# A seminar on fitting an antibody Fv to an XRE-family HTH regulator

Our target is a transcriptional regulator with an XRE-family HTH domain, from *Pseudochelatococcus contaminans*; the sequence shown may be one domain of it. Helix-turn-helix domains are best known for binding DNA. The binder is an antibody Fv, made of a VH and a VL chain.

All structures and verdicts here, including every statement about binding, come from computation; nothing has been measured at the bench.

Target sequence: MITPTQSKMARAALDWSIRDLARQAAVGVSTVTRFENGQGEPIPATVQAIKLALEAEGIRFTEHGVEMPALGGNDE

Starting design, VH and VL: VH: EVQLVESGGGLVQPKGSLKLSCATSGFTFSDYIMHWVRQAPGKDLEWVARIGTEYVNYATYYAASVKDRITISRDDSQSMLYLEMNSLRSEDTAMYYCVRSNVRRGGQVMAFWGQGTTLTVSS VL: EIQMTQTTSSLSASLGDRVTISCRASQDISNFLNWYQQQPDGAVKLLIYYTSKLYSGVPSRFSGSGSGTDYSLTITNLEQEDIATYFCQQRYIPPRTFGGGTKLEIK

The predicted pose of the binder on its target:
């Protein structure tokens, strides 16, 4: 499952707020906040919803980070 | 240059089937989320389907209006996008666009559109 | 699903004018709104994404604004090449629905 740090990195790459991620993942704002702050035990279904919302926008999670292969120089 | 060229449109009877193709070039096809968008004569643009990359196991999403009758697929080795349509109805008559998404700040954007291919369903 | 309404279906203006095209969502879409230009020949290109972000290569005379349910596209210093139909699109909740379009003509 993705980590809190990976979620923060993915949001930064998309220029999303926590509110934006919560809406896209259909979860509560406080839920995303607690997850990204490492508070409590994350519910697997919630973490999966966050992951899927980010991947739906082209985010790829690596071992310790994120990448967006489709962001590269193909905008012409 | 990025090119998206749709083909396979034509005249089909109701309840018939058709497979649309989109030949792509000028970019690494396997890196991009792809869509089909349609526009019936005199009507709004309507998003039809999306297919993800290998990273997400080619996850597909469909508009409710076409669910269970339409299959989006891709062939990354040939840089081709497809839309297979079954049980065609008159409301499926439209121009069909192949669309490449780009990732930008704010998320996926439908940045590159083909010229479209026309499907006509007649009785 | 979220309905997008462009109440003005056709608009006439003179070269050099400033025009504003409106788009209304049936519910809050939190700035997840894009604008597209469809040329008379059917070619479509992205102008604005996420309400106000200008896509690469789009002239700065195009701008977007809005929030909540109400959004607008503004074109300043109108040029002949701006003859087109303009569509808004929400991408907040699937299906990602489009407005009905506003056809811009130069008089």

Residues are numbered sequentially along each chain, not by an antibody scheme.

The site mixes helix and loop. Its helical residues include Leu14, Asp20, Arg23, Gln24, Glu55 and Glu57, and its loops include Asp15, Trp16, Arg60, Met68, Ala70, Leu71 and Asp75. So a binder meets acidic groups, two arginines and some greasy surface.

In the starting model, VH covers the Glu55 to Asp75 side and also reaches Leu14, Asp15 and Trp16 through CDR-H3. VL sits over Asp20, Arg23 and Gln24, and two of its arginines pair with Glu57. Each trial below is compared with the best design so far. Try to guess each verdict from the heading.

## Trial 1: Y32H in VH, R91K in VL

This pair is predicted to be harmless, with no real gain, so the best design so far stays as it is. Tyr32 of VH, in CDR-H1, rests against the target's Ala70. His32 moves to Leu71 and Gly72 and hydrogen-bonds to the backbone of Gly72. In CDR-L3, Arg91 of VL has a salt bridge with the target's Glu57, and Lys91 keeps it, presumably because the positive charge is retained.

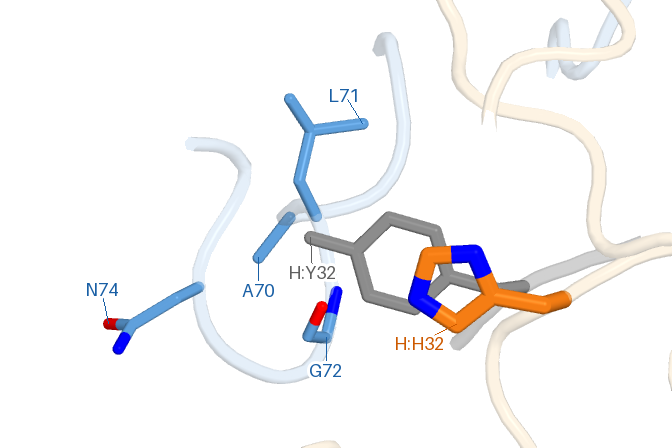
VH Y32H beside the target's Ala70, Leu71, Gly72 and Asn74, with the old side chain in gray, the new one in orange and the target's residues in blue. Throughout, dashed lines are the polar contacts of just the one model drawn; some don't hold up in repeat predictions, and the text doesn't count them.

## Trial 2: Y32G and Y55L in VH

Together these changes are expected to hurt badly, and neither is kept. Tyr55 of VH, in CDR-H2, begins with a hydrogen bond to the target's Glu55, another to the backbone of Phe61, and contact with Arg60. Leucine cannot form those hydrogen bonds, which probably matters. Glycine at 32 also gives up the side chain that touched Ala70. The model places neither new residue with confidence, so the blame cannot be divided.

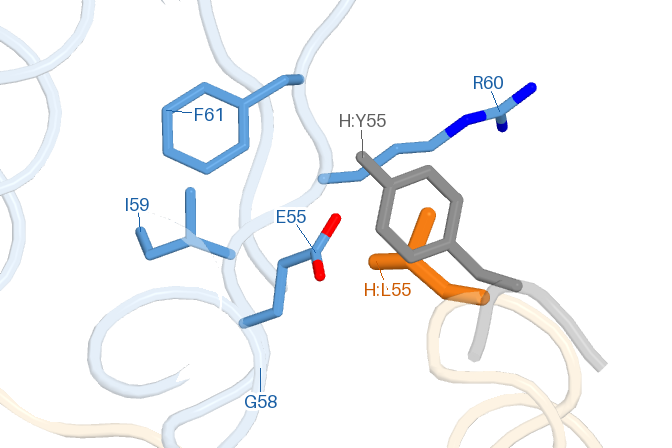
VH Y55L, with the target's Glu55, Gly58, Ile59, Arg60 and Phe61.

## Trial 3: F112P in VH, S30T in VL

The verdict is harmful, a plain loss by prediction, and the best design so far is unchanged. Phe112 of VH, late in CDR-H3, lies against the target's Asp75; proline lacks its aromatic ring, which may contribute. Ser30 of VL, in CDR-L1, hydrogen-bonds to the target's Arg23. Threonine also carries a hydroxyl, so the contacts do not explain why it should fail, if it does. Both new residues are left without a reliable placement.

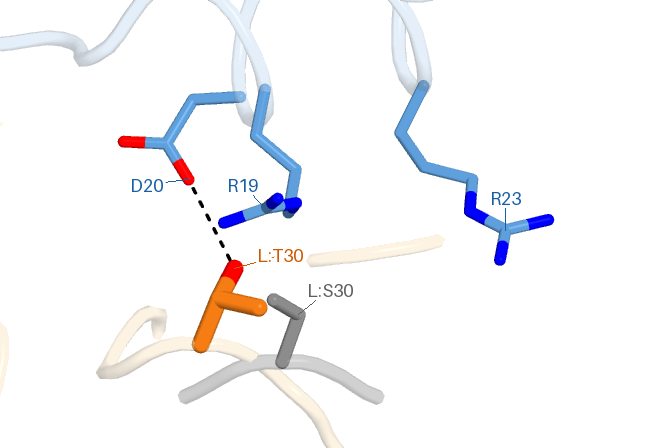
VL S30T, with the target's Arg19, Asp20 and Arg23.

## Trial 4: R50V and R105N in VH

This double change is predicted to be very harmful, and it goes no further. Arg105 of VH, in CDR-H3, lies along the target's Asp15. Asparagine is neutral, so a likely cost is the loss of positive charge beside an acid. Arg50, in CDR-H2, has only a slight contact with Ala56, and valine removes its charge too. Neither replacement has a trustworthy position, and the two effects remain tangled.

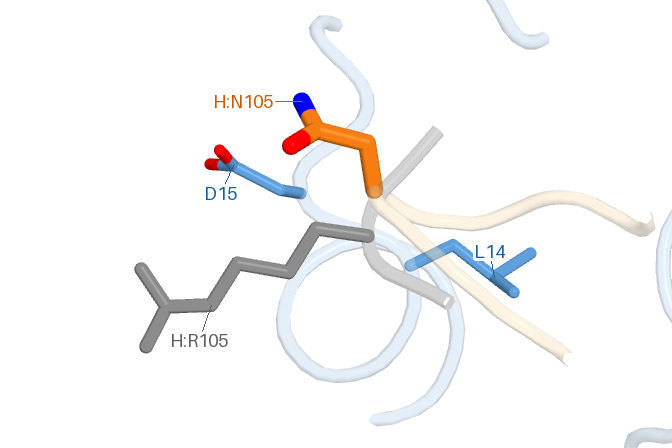
VH R105N laid onto the earlier design's pose, with the target's Leu14 and Asp15.

## Trial 5: F27W and Y32W in VH

Here the computed effect is close to nil: the pair is predicted to be harmless, but it is not adopted. Trp32 of VH keeps the contact with the target's Ala70 that Tyr32 had, plausibly because one large aromatic ring replaces another. Residue 27, also in CDR-H1, has no lasting contact with the target as either phenylalanine or tryptophan.

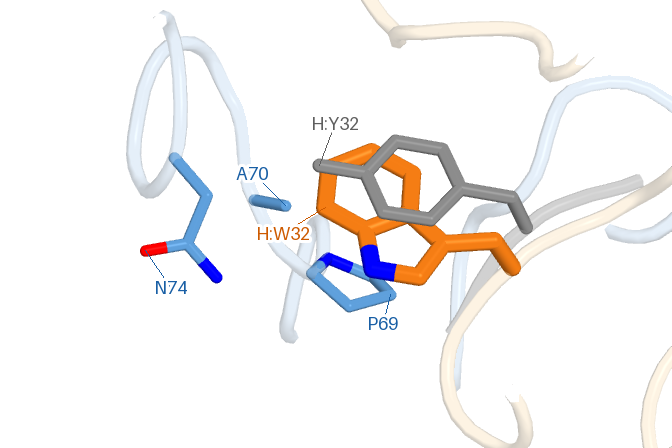
VH Y32W, with the target's Pro69, Ala70 and Asn74.

## Trial 6: Y32H and R104G in VH

Again the prediction is harmless, and the best design so far carries on without these changes. That is a little surprising, because Arg104 of VH, in CDR-H3, has a salt bridge with the target's Asp75. Glycine cannot make one, and it only grazes Leu14 and Met68. His32 leaves Ala70 for a faint contact with Glu76. The contacts suggest a loss that the ranking does not show, so this salt bridge may not be decisive.

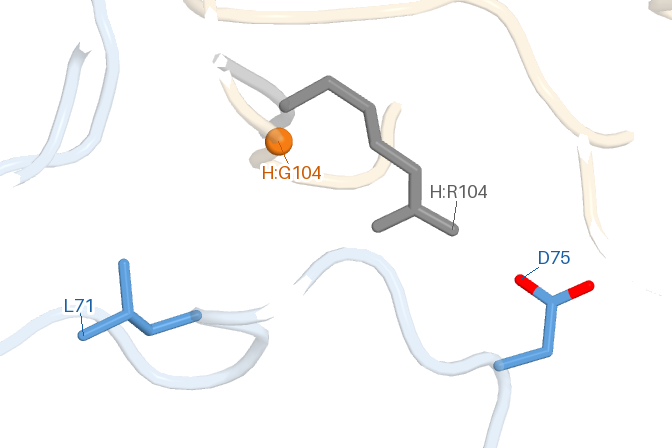
VH R104G, with the target's Leu71 and Asp75.

## Trial 7: Y55F and Y92F in VL

These two changes are predicted to be harmless, and they are not carried forward. Phe92 of VL, in CDR-L3, still lies against the target's Arg23, and its backbone still hydrogen-bonds to Gln24. The ring appears to matter more than the hydroxyl. Tyr55 of VL, in CDR-L2, had only a passing contact with Asp75, which phenylalanine loses. Val103 and Arg104 of VH gain contacts around Ala70 and Leu71, without a better ranking.

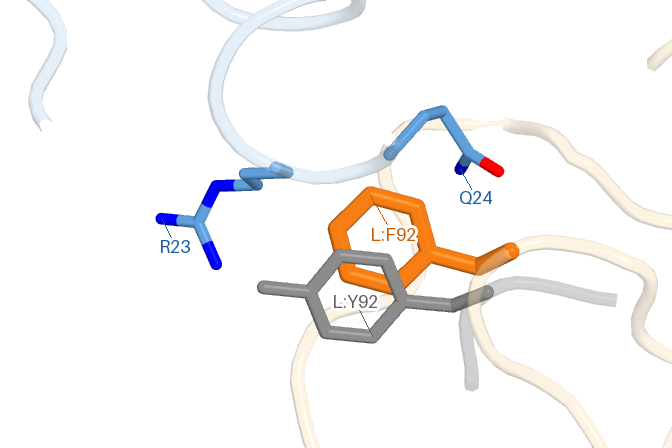
VL Y92F, with the target's Arg23 and Gln24.

## Trial 8: G107T and F112L in VH

The pair is expected to hurt severely, so the best design so far stands. Gly107 of VH, in CDR-H3, lies lightly against the target's Leu14, Trp16 and Glu57. Threonine adds a side chain there, and crowding is a reasonable suspicion. Leu112 loses the aromatic ring of Phe112, as proline did. The model is unsure where both new residues sit, and either could be at fault.

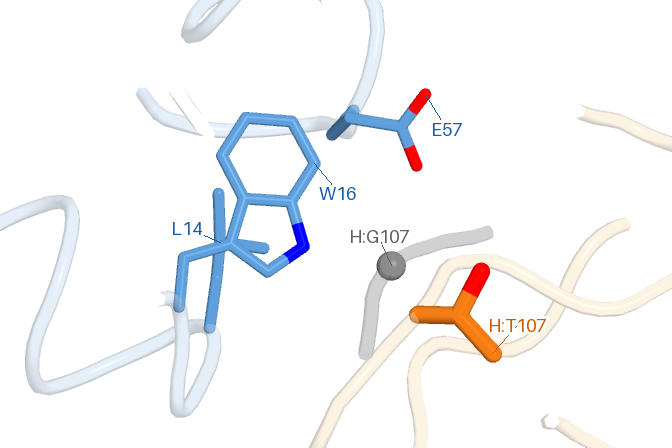
VH G107T, with the target's Leu14, Trp16 and Glu57.

## Trial 9: R105D and G107R in VH

A large loss is predicted, and both changes are dropped. Asp105 of VH puts a negative charge where Arg105 lay along the target's Asp15, so repulsion is a likely part of the trouble. Arg107 adds a long side chain in place of glycine; its positive charge might have suited Glu57, yet no dependable pose appears for it. The two effects cannot be separated.

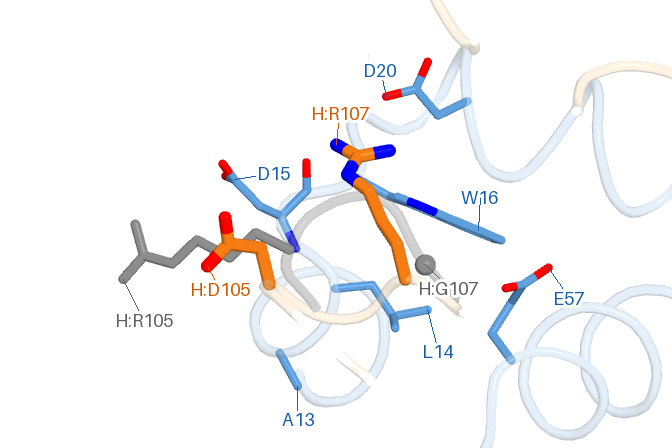
VH R105D and G107R laid onto the earlier design's pose, with the target's Ala13, Leu14, Asp15, Trp16, Asp20 and Glu57.

## Trial 10: D28G and S30I in VL

This combination is predicted to be very harmful and is left behind. Both positions are in CDR-L1 and both serve the target's Arg23: Asp28 of VL through a salt bridge, Ser30 through a hydrogen bond. Glycine has no charge and isoleucine has no polar group, so the arginine probably loses both partners. The modelled placement of the two residues is unreliable, and their shares of the loss are unknown.

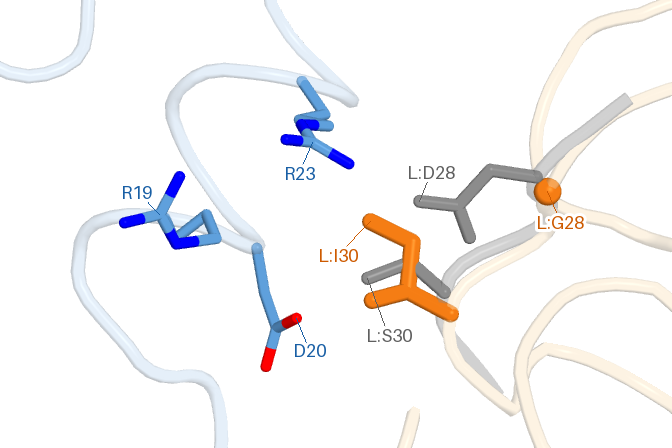
VL S30I and D28G, with the target's Arg19, Asp20 and Arg23.

## Trial 11: G107Y in VH, Y92E in VL

Binding is expected to suffer greatly, and neither change is retained. Tyr107 of VH puts a bulky ring where glycine touched the target's Leu14, Trp16 and Glu57. In VL, Glu92 replaces the aromatic ring that lay on Arg23. Opposite charges might seem inviting there, but the model finds no convincing position for glutamate. Lost aromatic contact is one possible reason, though the trial cannot isolate it.

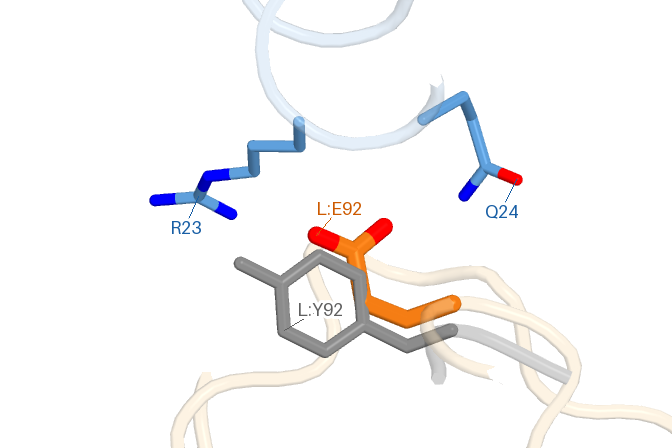
VL Y92E laid onto the earlier design's pose, with the target's Arg23 and Gln24.

## Trial 12: R105K in VH, Y55H in VL

This pair is predicted to be helpful, and both changes enter the best design so far. Lys105 of VH keeps the contact with the target's Asp15 that Arg105 had, and keeps the positive charge, which fits an acidic neighbor. His55 of VL makes no lasting contact with the target, where Tyr55 merely brushed Asp75. The contacts show why the pair is tolerated better than why it improves, and the gain cannot be assigned to one change.

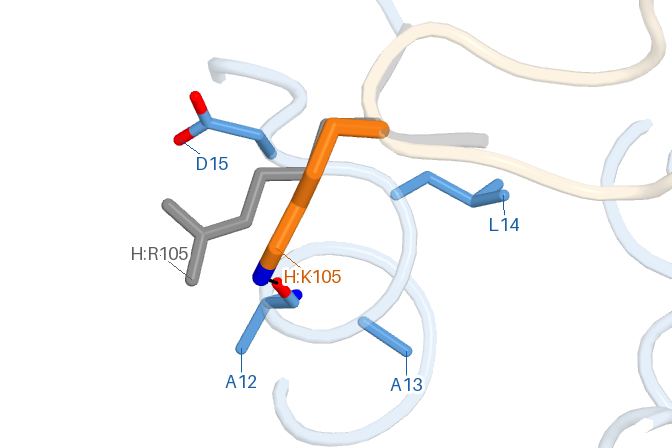
VH R105K, with the target's Ala12, Ala13, Leu14 and Asp15.

## Trial 13: N102Q in VH

Tested alone, this change is predicted to be harmless, and asparagine stays. In the current model Asn102 of VH, in CDR-H3, just reaches the target's Asp75. Glutamine, one carbon longer, rests on Leu71 instead. The extra length seems to exchange one modest contact for another.

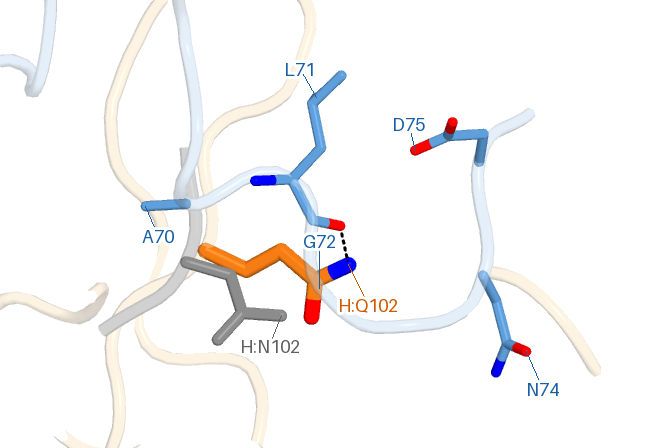
VH N102Q, with the target's Ala70, Leu71, Gly72, Asn74 and Asp75.

## Trial 14: Y55T in VH, Y92N in VL

Together they are expected to do great harm, and the best design so far keeps both tyrosines. Thr55 of VH can still form hydrogen bonds, but it is smaller than the tyrosine that engaged the target's Glu55, Arg60 and Phe61. Asn92 of VL is polar but not aromatic, unlike the tyrosine on Arg23. Loss of the rings is a plausible common thread. Neither residue is modelled in a settled position, and the loss may come from either chain.

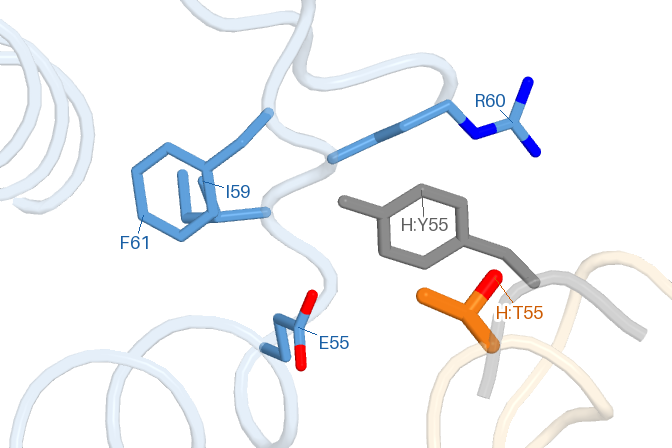
VH Y55T, with the target's Glu55, Ile59, Arg60 and Phe61.

## Trial 15: G107K in VH, F32Y in VL

The prediction is strongly harmful, and neither change is taken up. Lys107 of VH is positive and near the target's Glu57, yet its pose is uncertain, so extra bulk may outweigh any attraction. Phe32 of VL, in CDR-L1, lies on Trp16 and Asp20. Tyrosine differs only by a hydroxyl, but it too has no firm placement. Whether that hydroxyl matters cannot be told from this pair.

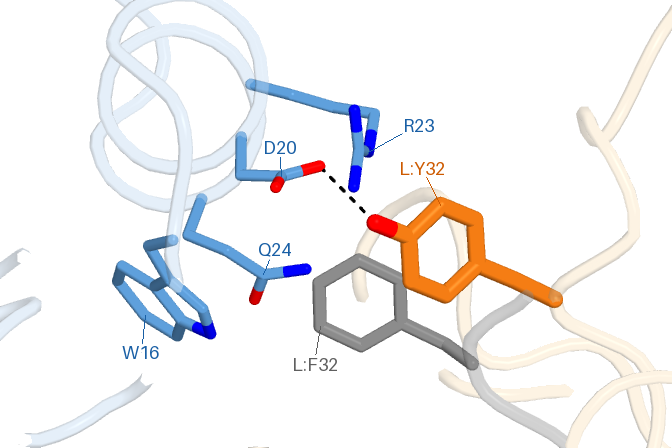
VL F32Y, with the target's Trp16, Asp20, Arg23 and Gln24.

## Trial 16: V103I in VH

This single change is predicted to be helpful, and Ile103 joins the best design so far. Val103 of VH, in CDR-H3, touches the target's Met68 and Pro69. Isoleucine, slightly larger and equally greasy, reaches Gly58, Met68, Ala70 and Leu71, which probably suits this nonpolar patch. Its backbone also hydrogen-bonds with the backbone of Ala70. Nearby, Asn102 and Arg104 of VH now hydrogen-bond to the backbone of Leu71, and Asp31 touches Pro69.

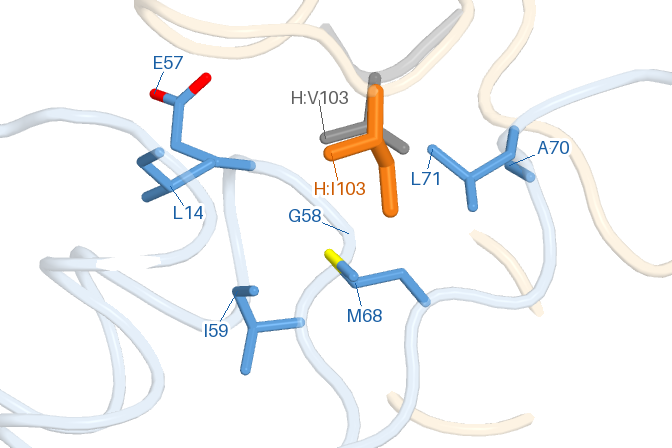
VH V103I, with the target's Leu14, Glu57, Gly58, Ile59, Met68, Ala70 and Leu71.

## Trial 17: G52N and Q108S in VH

The pair is expected to help, and both changes are carried forward. Asn52 of VH, in CDR-H2, gains a hydrogen bond to the backbone of the target's Glu55, where glycine had no side chain to offer one. Ser108, in CDR-H3, hydrogen-bonds to the side chain of Glu57 and keeps its own backbone's bond to that residue.

There are costs: Arg50 and Tyr55 of VH, and Tyr50 of VL, each lose a hydrogen bond to the target. The balance is still favorable by prediction, but the credit is shared.

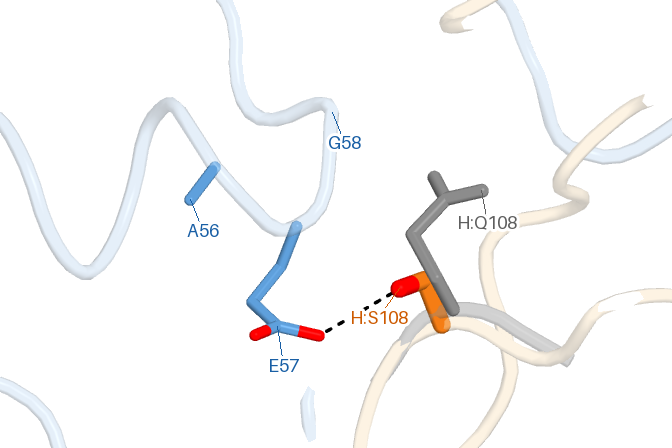
VH Q108S, with the target's Ala56, Glu57 and Gly58.

## Trial 18: Y32H and T53L in VH

This pair is predicted to be harmful, a plain loss, so the best design so far keeps Tyr32 and Thr53. Tyr32 of VH now touches the target's Ala70 and Gly72 and hydrogen-bonds to the backbone of Gly72; His32 keeps only Ala70. Leu53, in CDR-H2, merely skims Gly58 and Pro69. Asn102 loses its bond to Leu71, while Ile33 and Tyr55 gain contacts with Glu57 and Glu55. Y32H looked harmless in earlier company, so either Leu53 or the altered surroundings could be responsible.

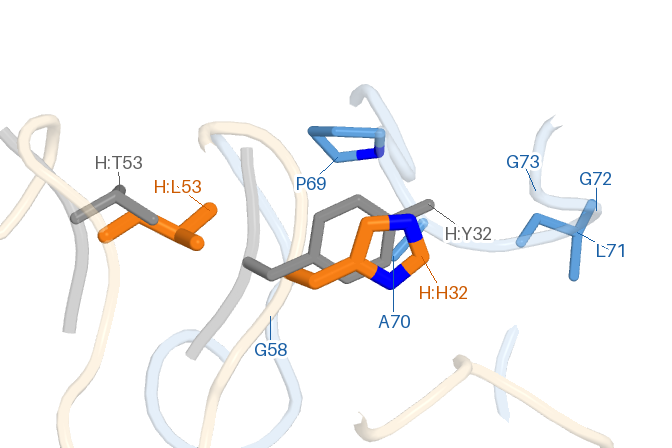
VH Y32H and T53L, with the target's Gly58, Pro69, Ala70, Leu71, Gly72 and Gly73.

## The final design

The overall best is the design from Trial 17. It carries G52N, V103I, R105K and Q108S in VH, and Y55H in VL. It is predicted to be far better than the start, with a confidently modelled interface.

Final design, VH and VL: VH: EVQLVESGGGLVQPKGSLKLSCATSGFTFSDYIMHWVRQAPGKDLEWVARINTEYVNYATYYAASVKDRITISRDDSQSMLYLEMNSLRSEDTAMYYCVRSNIRKGGSVMAFWGQGTTLTVSS VL: EIQMTQTTSSLSASLGDRVTISCRASQDISNFLNWYQQQPDGAVKLLIYYTSKLHSGVPSRFSGSGSGTDYSLTITNLEQEDIATYFCQQRYIPPRTFGGGTKLEIK

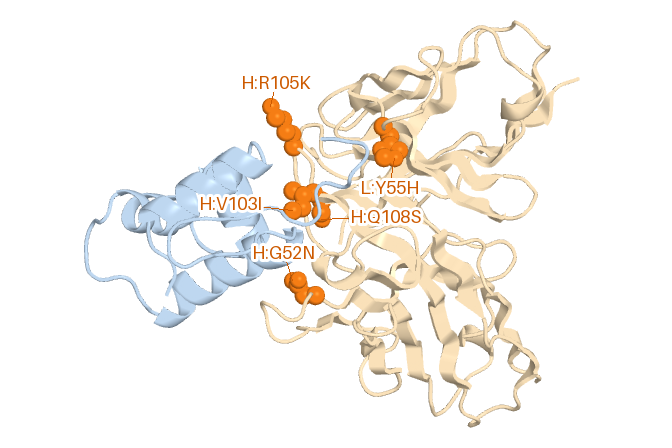
The whole final complex, with the target in pale blue, the binder in pale orange, and side chains that differ from the start as orange spheres.

## What this target wants from a binder

The predictions favor a CDR-H3 that does much of the work. At VH 103 they favor a greasy, branched side chain: isoleucine beats valine on its own, against Met68, Ala70 and Leu71. At VH 105, beside Asp15, they favor a positive charge. Lysine appears in a helpful pair, while asparagine and aspartate appear in very harmful ones.

Gly107 of VH is best left alone. Threonine, arginine, tyrosine and lysine there all come with large predicted losses, though always with a second change. Phe112 is also safer kept, since proline and leucine both sit in losing pairs. Near Glu55 and Glu57, small polar residues at VH 52 and 108 look useful as a pair.

VH 55 seems to want tyrosine, and leucine and threonine are risky. VH 32 is more forgiving: tryptophan is tolerated, and histidine is tolerated in some settings but not all.

On the VL side, residue 92 favors an aromatic ring against Arg23; phenylalanine is tolerated, while glutamate and asparagine appear only in bad pairs. Residue 91 needs a positive charge for Glu57, as far as the one lysine swap shows. In CDR-L1, keeping Asp28, Ser30 and Phe32 is the cautious choice, because their changes were never tested alone.

In short, the predictions favor positive charge toward Asp15 and Glu57, a greasy contact at Met68 to Leu71, and aromatic rings near Arg23 and Arg60. They warn against bulk at Gly107 and negative charge facing Asp15.